# Nanobody design against peptidyl-prolyl cis-trans isomerase C

Target sequence: MARASARHILVKTREEAEKLKQRLEKGEDFAVLAKKYSLCPSKKQGGDLGEFGPGQMVKAFDDVVFKKALLTIHGPVKTRFGFHLIQTLYRS

Starting nanobody, numbered sequentially along the chain: QVQLVESGGGLVQAGDSLRLSCAASGRTFRISAVAWFRQAPGKEREFVAAITWILGLAYYADSVRGRFTISKDNAKNTVNLRMNSLKSEDTAIYYCAADVRRLSDYIGSENDYDYWGQGTQVTVSS

All structures and binding effects here are predicted by computation, not measured.

## 1. Y106S

Problem: What happens when Y106S removes an aromatic ring from the binder's CDR3?

Solution: Predicted affinity is essentially unchanged, so the starting design remains the parent sequence. Tyrosine and serine both only graze the target's Arg80, suggesting that the ring contributes little.

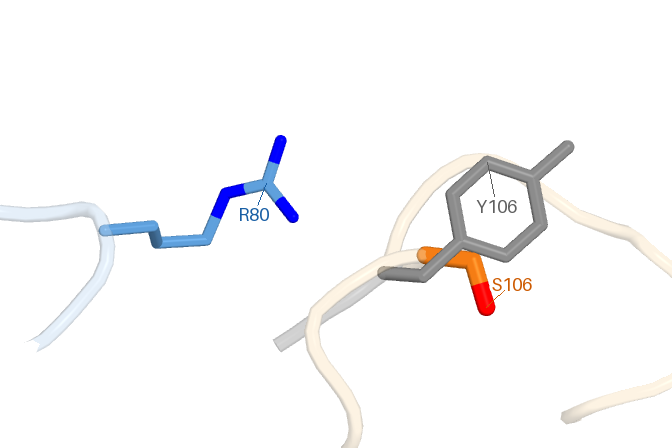
Y106S beside target Arg80, with the old side chain gray, the new one orange and the target blue. Here and below, any dashes link polar atoms that lie close in one sampled model; the text counts only contacts that most of the models share.

## 2. S32R

Problem: How does a long, positively charged side chain fare in CDR1, with S32R?

Solution: Predicted affinity decreases, and the substitution is dropped. The binder's Ser32 rests against target Gln56, whereas the arginine variant cannot be placed reliably. Arginine may be too large for this spot.

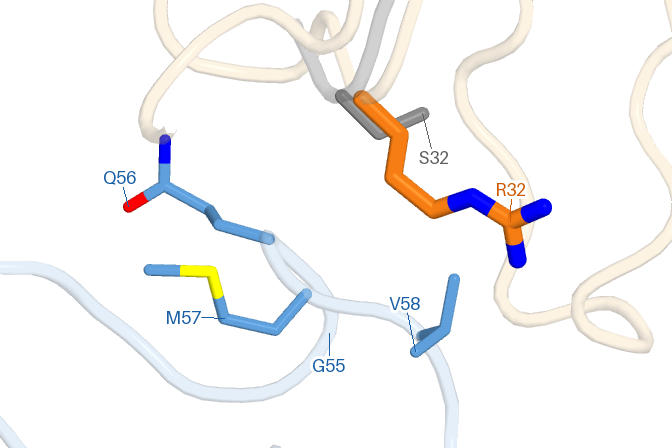
S32R with target Gly55, Gln56, Met57 and Val58.

## 3. I54V and L57Y

Problem: What follows when I54V shortens one CDR2 side chain and L57Y enlarges another?

Solution: Predicted affinity decreases sharply, and neither is kept. In the parent sequence, Ile54 meets the target's Phe52, Gln56 and Met57, while binder Leu57 meets the target's Leu10, Cys40 and Phe81. The variant has no dependable bound structure. Valine might leave a gap or tyrosine might crowd its neighbors, but their effects cannot be separated.

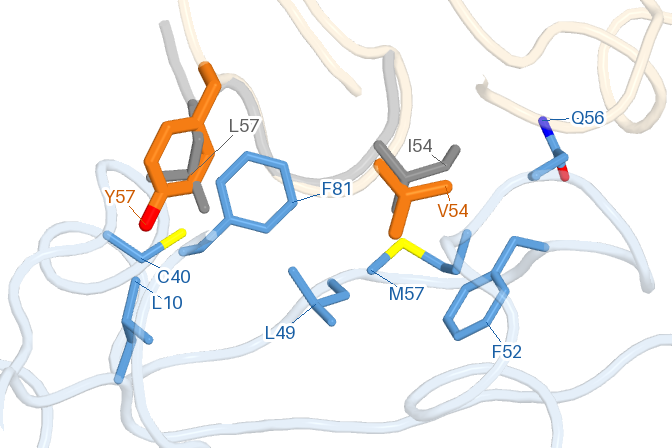
I54V and L57Y among target Leu10, Cys40, Leu49, Phe52, Gln56, Met57 and Phe81.

## 4. L55M

Problem: L55M exchanges one hydrophobic CDR2 side chain for another. What is the effect?

Solution: Predicted affinity increases, and this variant becomes the parent sequence. Binder Leu55 touches the target's His8, Leu49 and Met57. Methionine keeps these and adds Cys40, Phe61 and His84, probably because its longer, unbranched chain reaches further into a largely hydrophobic pocket. Elsewhere, the binder's Ile54, Arg102 and Leu103 gain contact with target Leu49, Gly55 and Gln56, respectively.

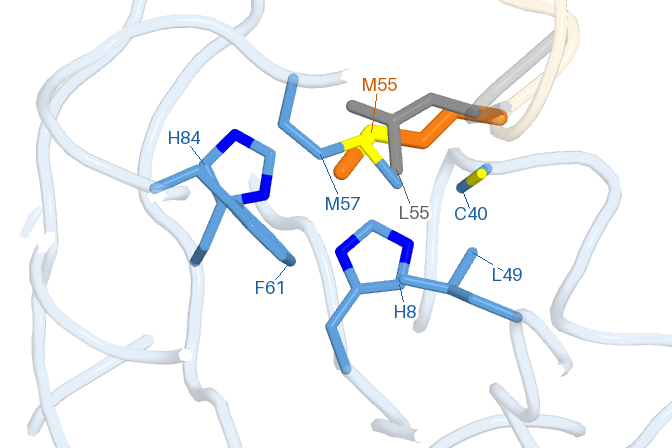
L55M among target His8, Cys40, Leu49, Met57, Phe61 and His84.

## 5. I31T and M55T

Problem: How does the binder respond to threonine in both CDR1 and CDR2, through I31T and M55T?

Solution: There is a large decrease in predicted affinity, so the parent sequence stands. Its Ile31 backbone hydrogen-bonds to target Gln56 and its Met55 fills the pocket, but the variant's placement is uncertain. A short, polar threonine plausibly suits that pocket poorly, though I31T may also contribute.

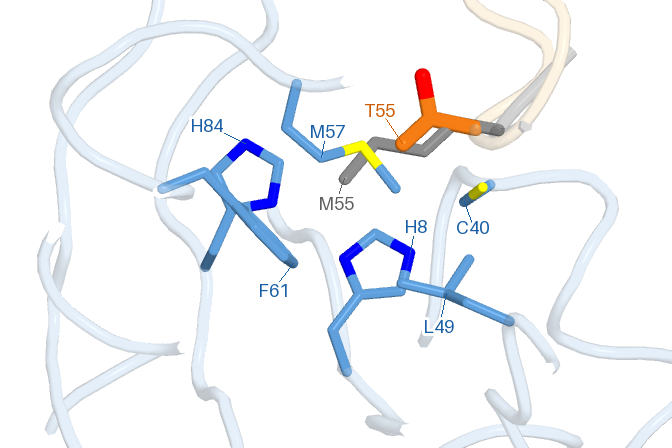
M55T overlaid on the parent's pose, with target His8, Cys40, Leu49, Met57, Phe61 and His84.

## 6. T52K

Problem: What does T52K, which brings a lysine into CDR2, do?

Solution: It greatly decreases predicted affinity and is discarded. Binder Thr52 lies against target Phe81, and with lysine no convincing complex emerges. A long, charged chain may fit badly where compact threonine meets the aromatic ring.

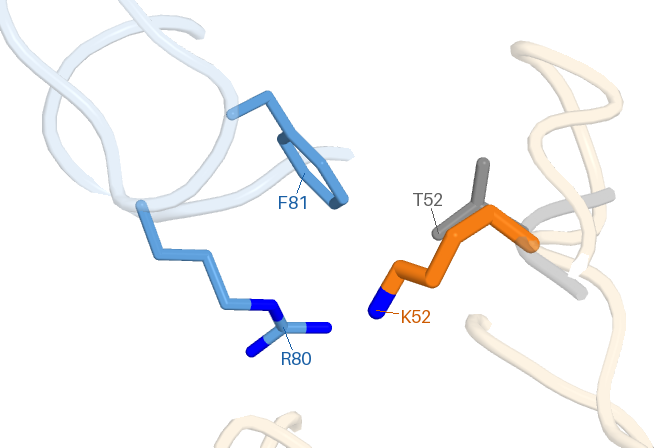
T52K beside target Arg80 and Phe81.

## 7. F29W and M55G

Problem: F29W enlarges a CDR1 ring while M55G removes a CDR2 side chain. What is the net result?

Solution: Predicted affinity decreases steeply, and both are left behind. In the parent sequence, Phe29 hydrogen-bonds through its backbone to target Gln56, and binder Met55 occupies the pocket. Neither replacement can be located with confidence. Emptying the pocket is a likely cause, although this pair does not isolate it.

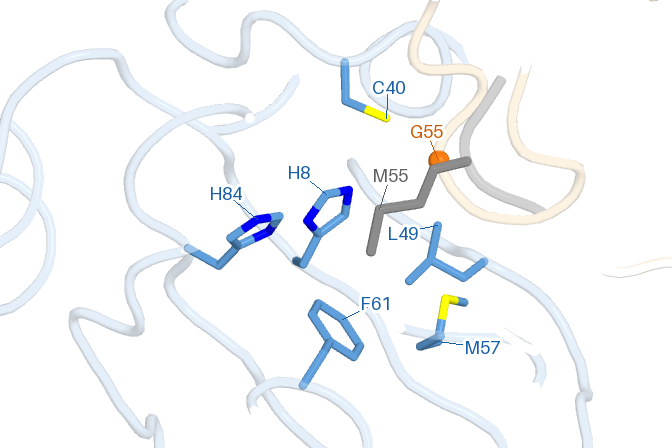
M55G overlaid on the parent's pose, with target His8, Cys40, Leu49, Met57, Phe61 and His84.

## 8. G56L

Problem: What comes of giving a CDR2 glycine a hydrophobic side chain, with G56L?

Solution: Predicted affinity stays about level, and glycine is retained. Binder Gly56 only brushes target Pro41, whereas leucine packs against it. Meanwhile, binder Leu103 loses contact with target Gln56, so gain and loss may cancel.

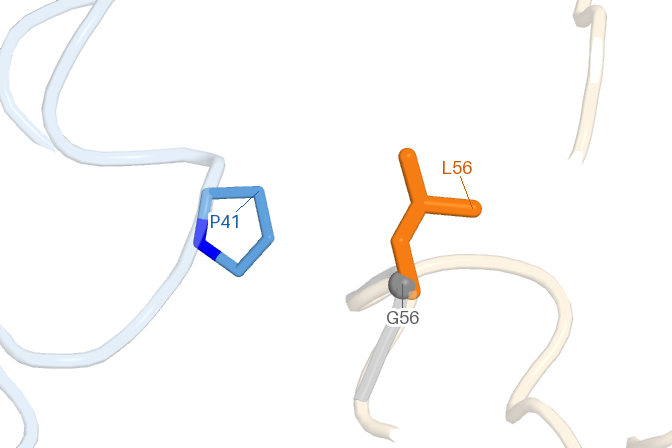
G56L beside target Pro41.

## 9. S32Q

Problem: How does S32Q, a longer but uncharged side chain in CDR1, compare?

Solution: Predicted affinity decreases, so serine stays. Glutamine keeps the packing against target Gln56 and adds a hydrogen bond to the backbone of target Gly55. However, binder Ile31 loses its backbone hydrogen bond to Gln56, and binder Ile54 loses contact with target Phe52 and Gln56. The extra bulk seems to disturb more than the new bond repays.

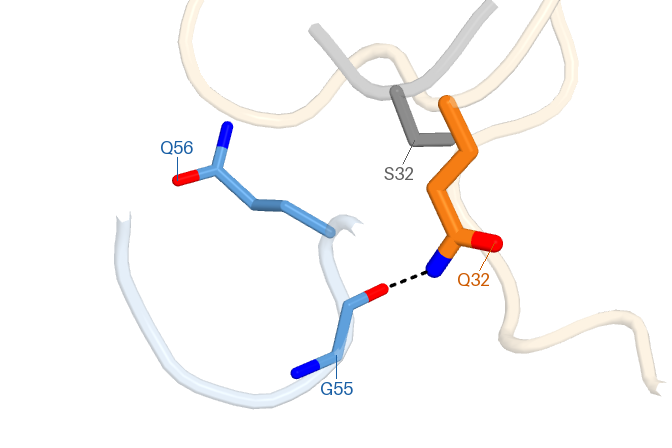
S32Q beside target Gly55 and Gln56.

## 10. M55A

Problem: What happens when M55A alone trims the CDR2 methionine to a methyl group?

Solution: A large decrease in predicted affinity follows, and methionine is kept. The variant has no reliable docking position. Alanine presumably cannot span the pocket that methionine fills, so hydrophobic character without reach appears insufficient.

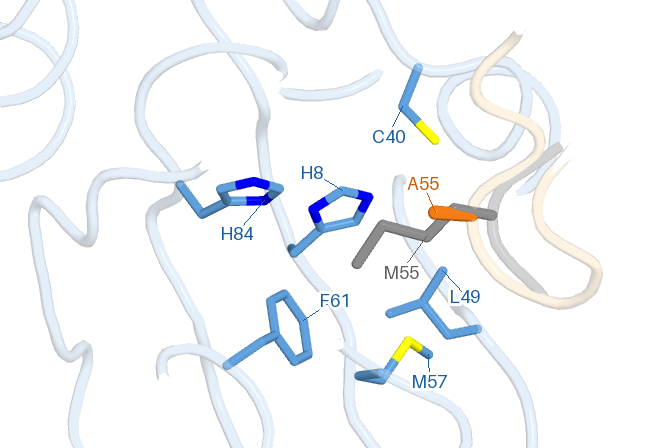
M55A overlaid on the parent's pose, with target His8, Cys40, Leu49, Met57, Phe61 and His84.

## 11. F29H

Problem: What is the effect of a more polar ring in CDR1, through F29H?

Solution: Predicted affinity hardly moves, and the parent sequence is unchanged. Phenylalanine and histidine both hydrogen-bond to target Gln56 through the binder's backbone, which may explain why the swap matters little.

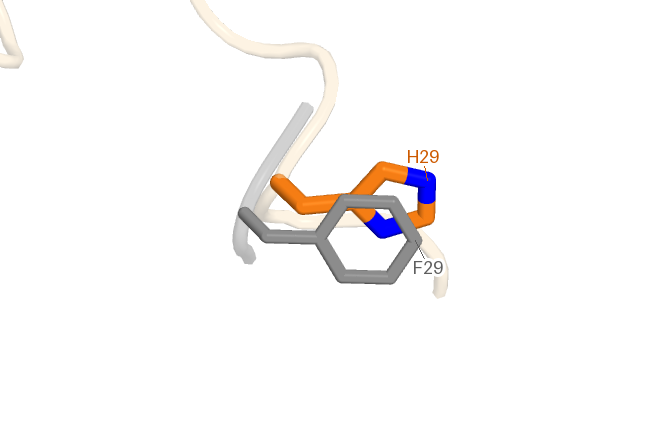
F29H, with no target residue close enough to be drawn.

## 12. L57S

Problem: L57S puts a small, polar residue in CDR2. How does the variant fare?

Solution: Its predicted affinity decreases greatly, and it is set aside. Binder Leu57 covers the target's Leu10, Cys40 and Phe81, while the serine variant yields no trustworthy arrangement. This nonpolar patch probably needs a sizable hydrophobic partner.

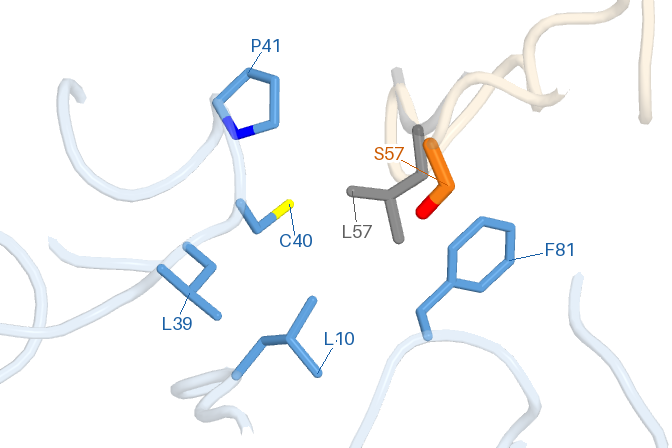
L57S overlaid on the parent's pose, with target Leu10, Leu39, Cys40, Pro41 and Phe81.

## 13. L57V and R102E

Problem: What results from pairing L57V in CDR2 with the charge reversal R102E in CDR3?

Solution: The pair sharply decreases predicted affinity and is not adopted. In the parent sequence, Leu57 covers the nonpolar patch and Arg102 leans on target Gly55 and Lys59. The variant's contacts are uncertain. Valine may fall short of the patch, or glutamate may be repelled by target Asp62, which forms a salt bridge with Arg102 in the starting design.

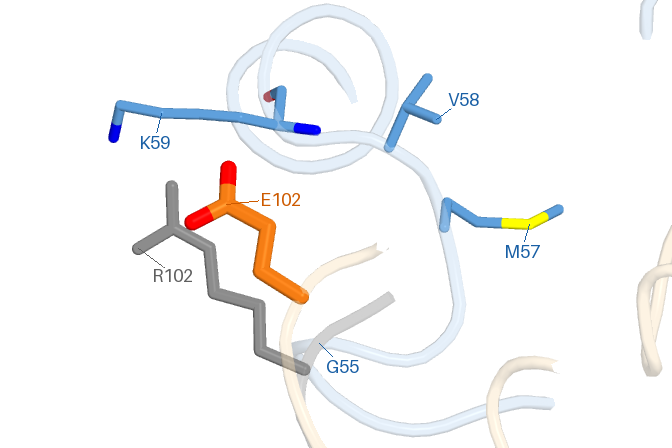
R102E with target Gly55, Met57, Val58 and Lys59.

## 14. S32D

Problem: How does a negative charge in CDR1, from S32D, affect the design?

Solution: Predicted affinity decreases steeply, so the parent sequence stands. Serine sits against target Gln56, but the aspartate variant finds no well-defined binding position. Aspartate is smaller than glutamine yet fares worse, suggesting an added cost for confining its charge here.

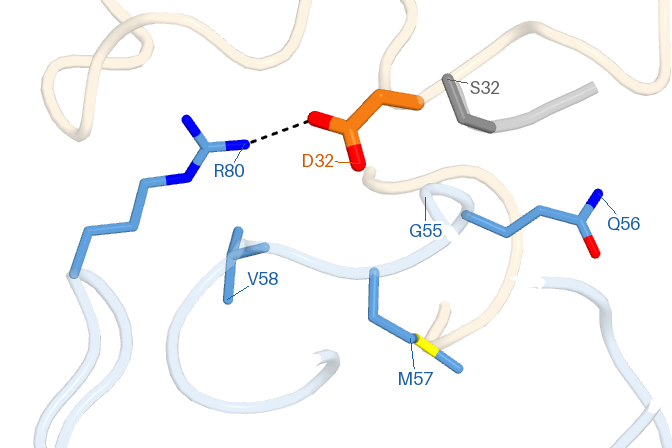
S32D with target Gly55, Gln56, Met57, Val58 and Arg80.

## 15. S32A

Problem: What happens when S32A removes the hydroxyl from the same serine?

Solution: Predicted affinity increases, and S32A joins L55M in the parent sequence. Alanine packs against target Gln56 just as serine does, so the contacts do not explain the gain. A tight site preferring a small, nonpolar group would fit this result and those for arginine, glutamine and aspartate.

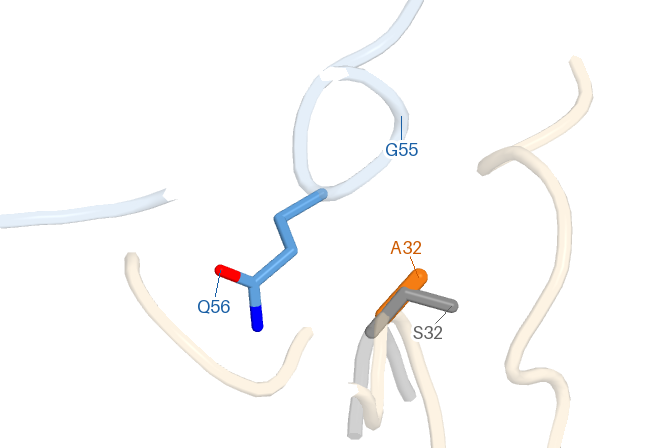
S32A beside target Gly55 and Gln56.

## 16. L103P

Problem: What does a proline in CDR3, introduced by L103P, do?

Solution: It decreases predicted affinity, and leucine stays. Binder Leu103 contacts the target's Gln56, Met57 and Val58 and makes a backbone-to-backbone hydrogen bond with target Gly55. Proline keeps only Met57 and Val58, and its lack of a backbone NH likely explains the missing bond. New contacts from binder Arg102 to target Lys59 and Asp62 do not compensate.

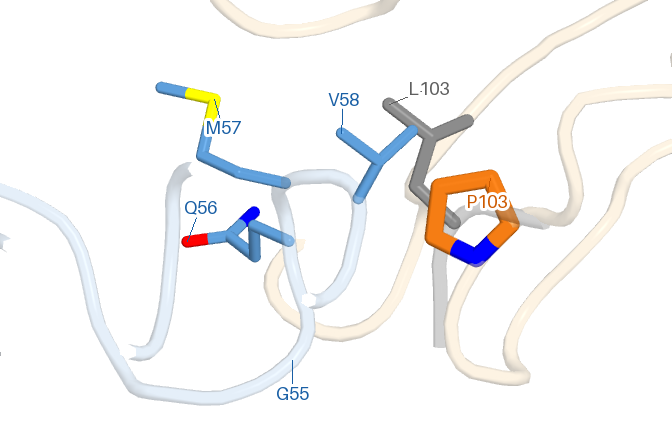
L103P with target Gly55, Gln56, Met57 and Val58.

## 17. I107V

Problem: How does shortening a CDR3 side chain with I107V turn out?

Solution: Predicted affinity is about the same, and the substitution is not kept. Binder Ile107 scarcely reaches target Arg80, and valine makes no consistent contact, so this position appears peripheral.

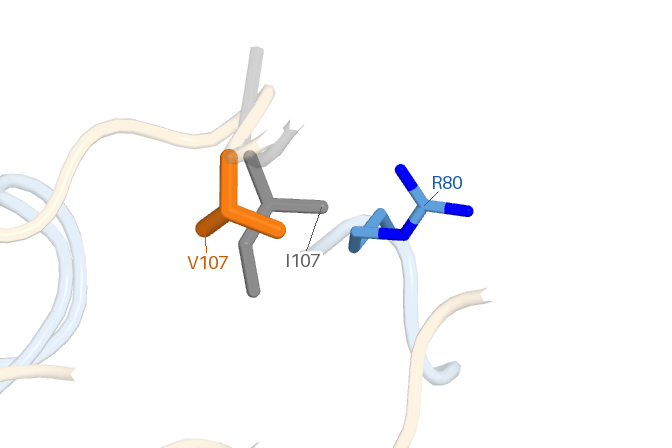
I107V near target Arg80.

## 18. F29S and R102Q

Problem: F29S removes a CDR1 ring and R102Q removes a CDR3 charge. What do they do together?

Solution: Predicted affinity increases, and both are carried forward. Binder Ser29 preserves the backbone hydrogen bond to target Gln56. Where binder Arg102 rests on target Gly55, glutamine instead hydrogen-bonds to the backbone of target Met57. Binder Asp105 also gains packing against target Thr79 and Arg80, plus a hydrogen bond to the Arg80 backbone. These bonds may explain the gain, but neither substitution can be credited alone.

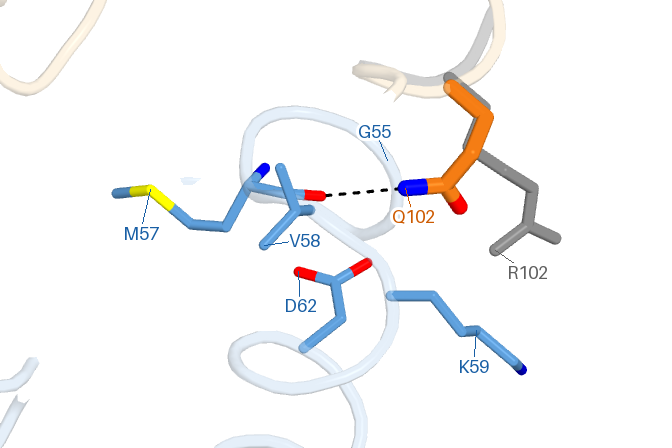
R102Q with target Gly55, Met57, Val58, Lys59 and Asp62.

## What this target wants from a binder

The best design is variant 18, which carries F29S, S32A, L55M and R102Q. Its predicted affinity is far higher than the starting design's, and its interface is modelled with confidence.

Final sequence: QVQLVESGGGLVQAGDSLRLSCAASGRTSRIAAVAWFRQAPGKEREFVAAITWIMGLAYYADSVRGRFTISKDNAKNTVNLRMNSLKSEDTAIYYCAADVRQLSDYIGSENDYDYWGQGTQVTVSS

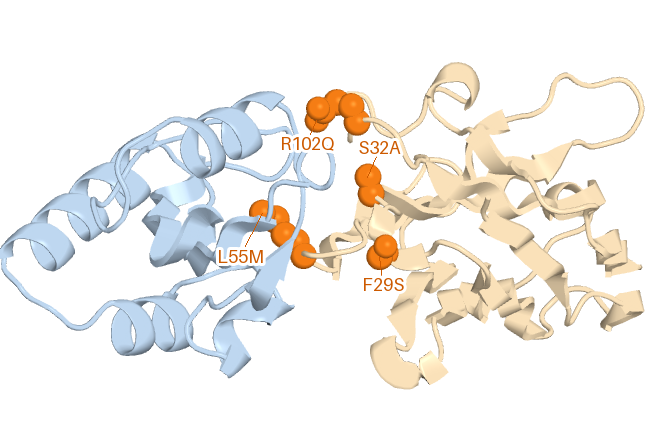
The final complex, with the target pale blue, the binder pale orange and the substituted side chains as orange spheres.

The predictions favor a hydrophobic CDR2. Binder Met55 fills the target pocket containing Phe61 and His84, binder Leu57 covers the target's Leu10, Cys40 and Phe81, and binder Ile54 lies against target Leu49, Phe52 and Met57. Alongside, the binder's compact Thr52 and aromatic Tyr59 meet target Phe81 and Arg80, respectively.

Along the target's Gly55 to Val58 loop, they favor a small alanine at binder position 32 and hydrogen bonds involving the backbone of binder residues 29, 31 and 103. Neutral Gln102, tested only together with Ser29, bonds to the same loop, while binder Asp105 engages target Thr79 and Arg80.

They argue against small residues at binder positions 55 and 57, bulk or charge at 32, lysine at 52 and proline at 103. The substitutions tried at binder positions 56, 106 and 107 make little predicted difference.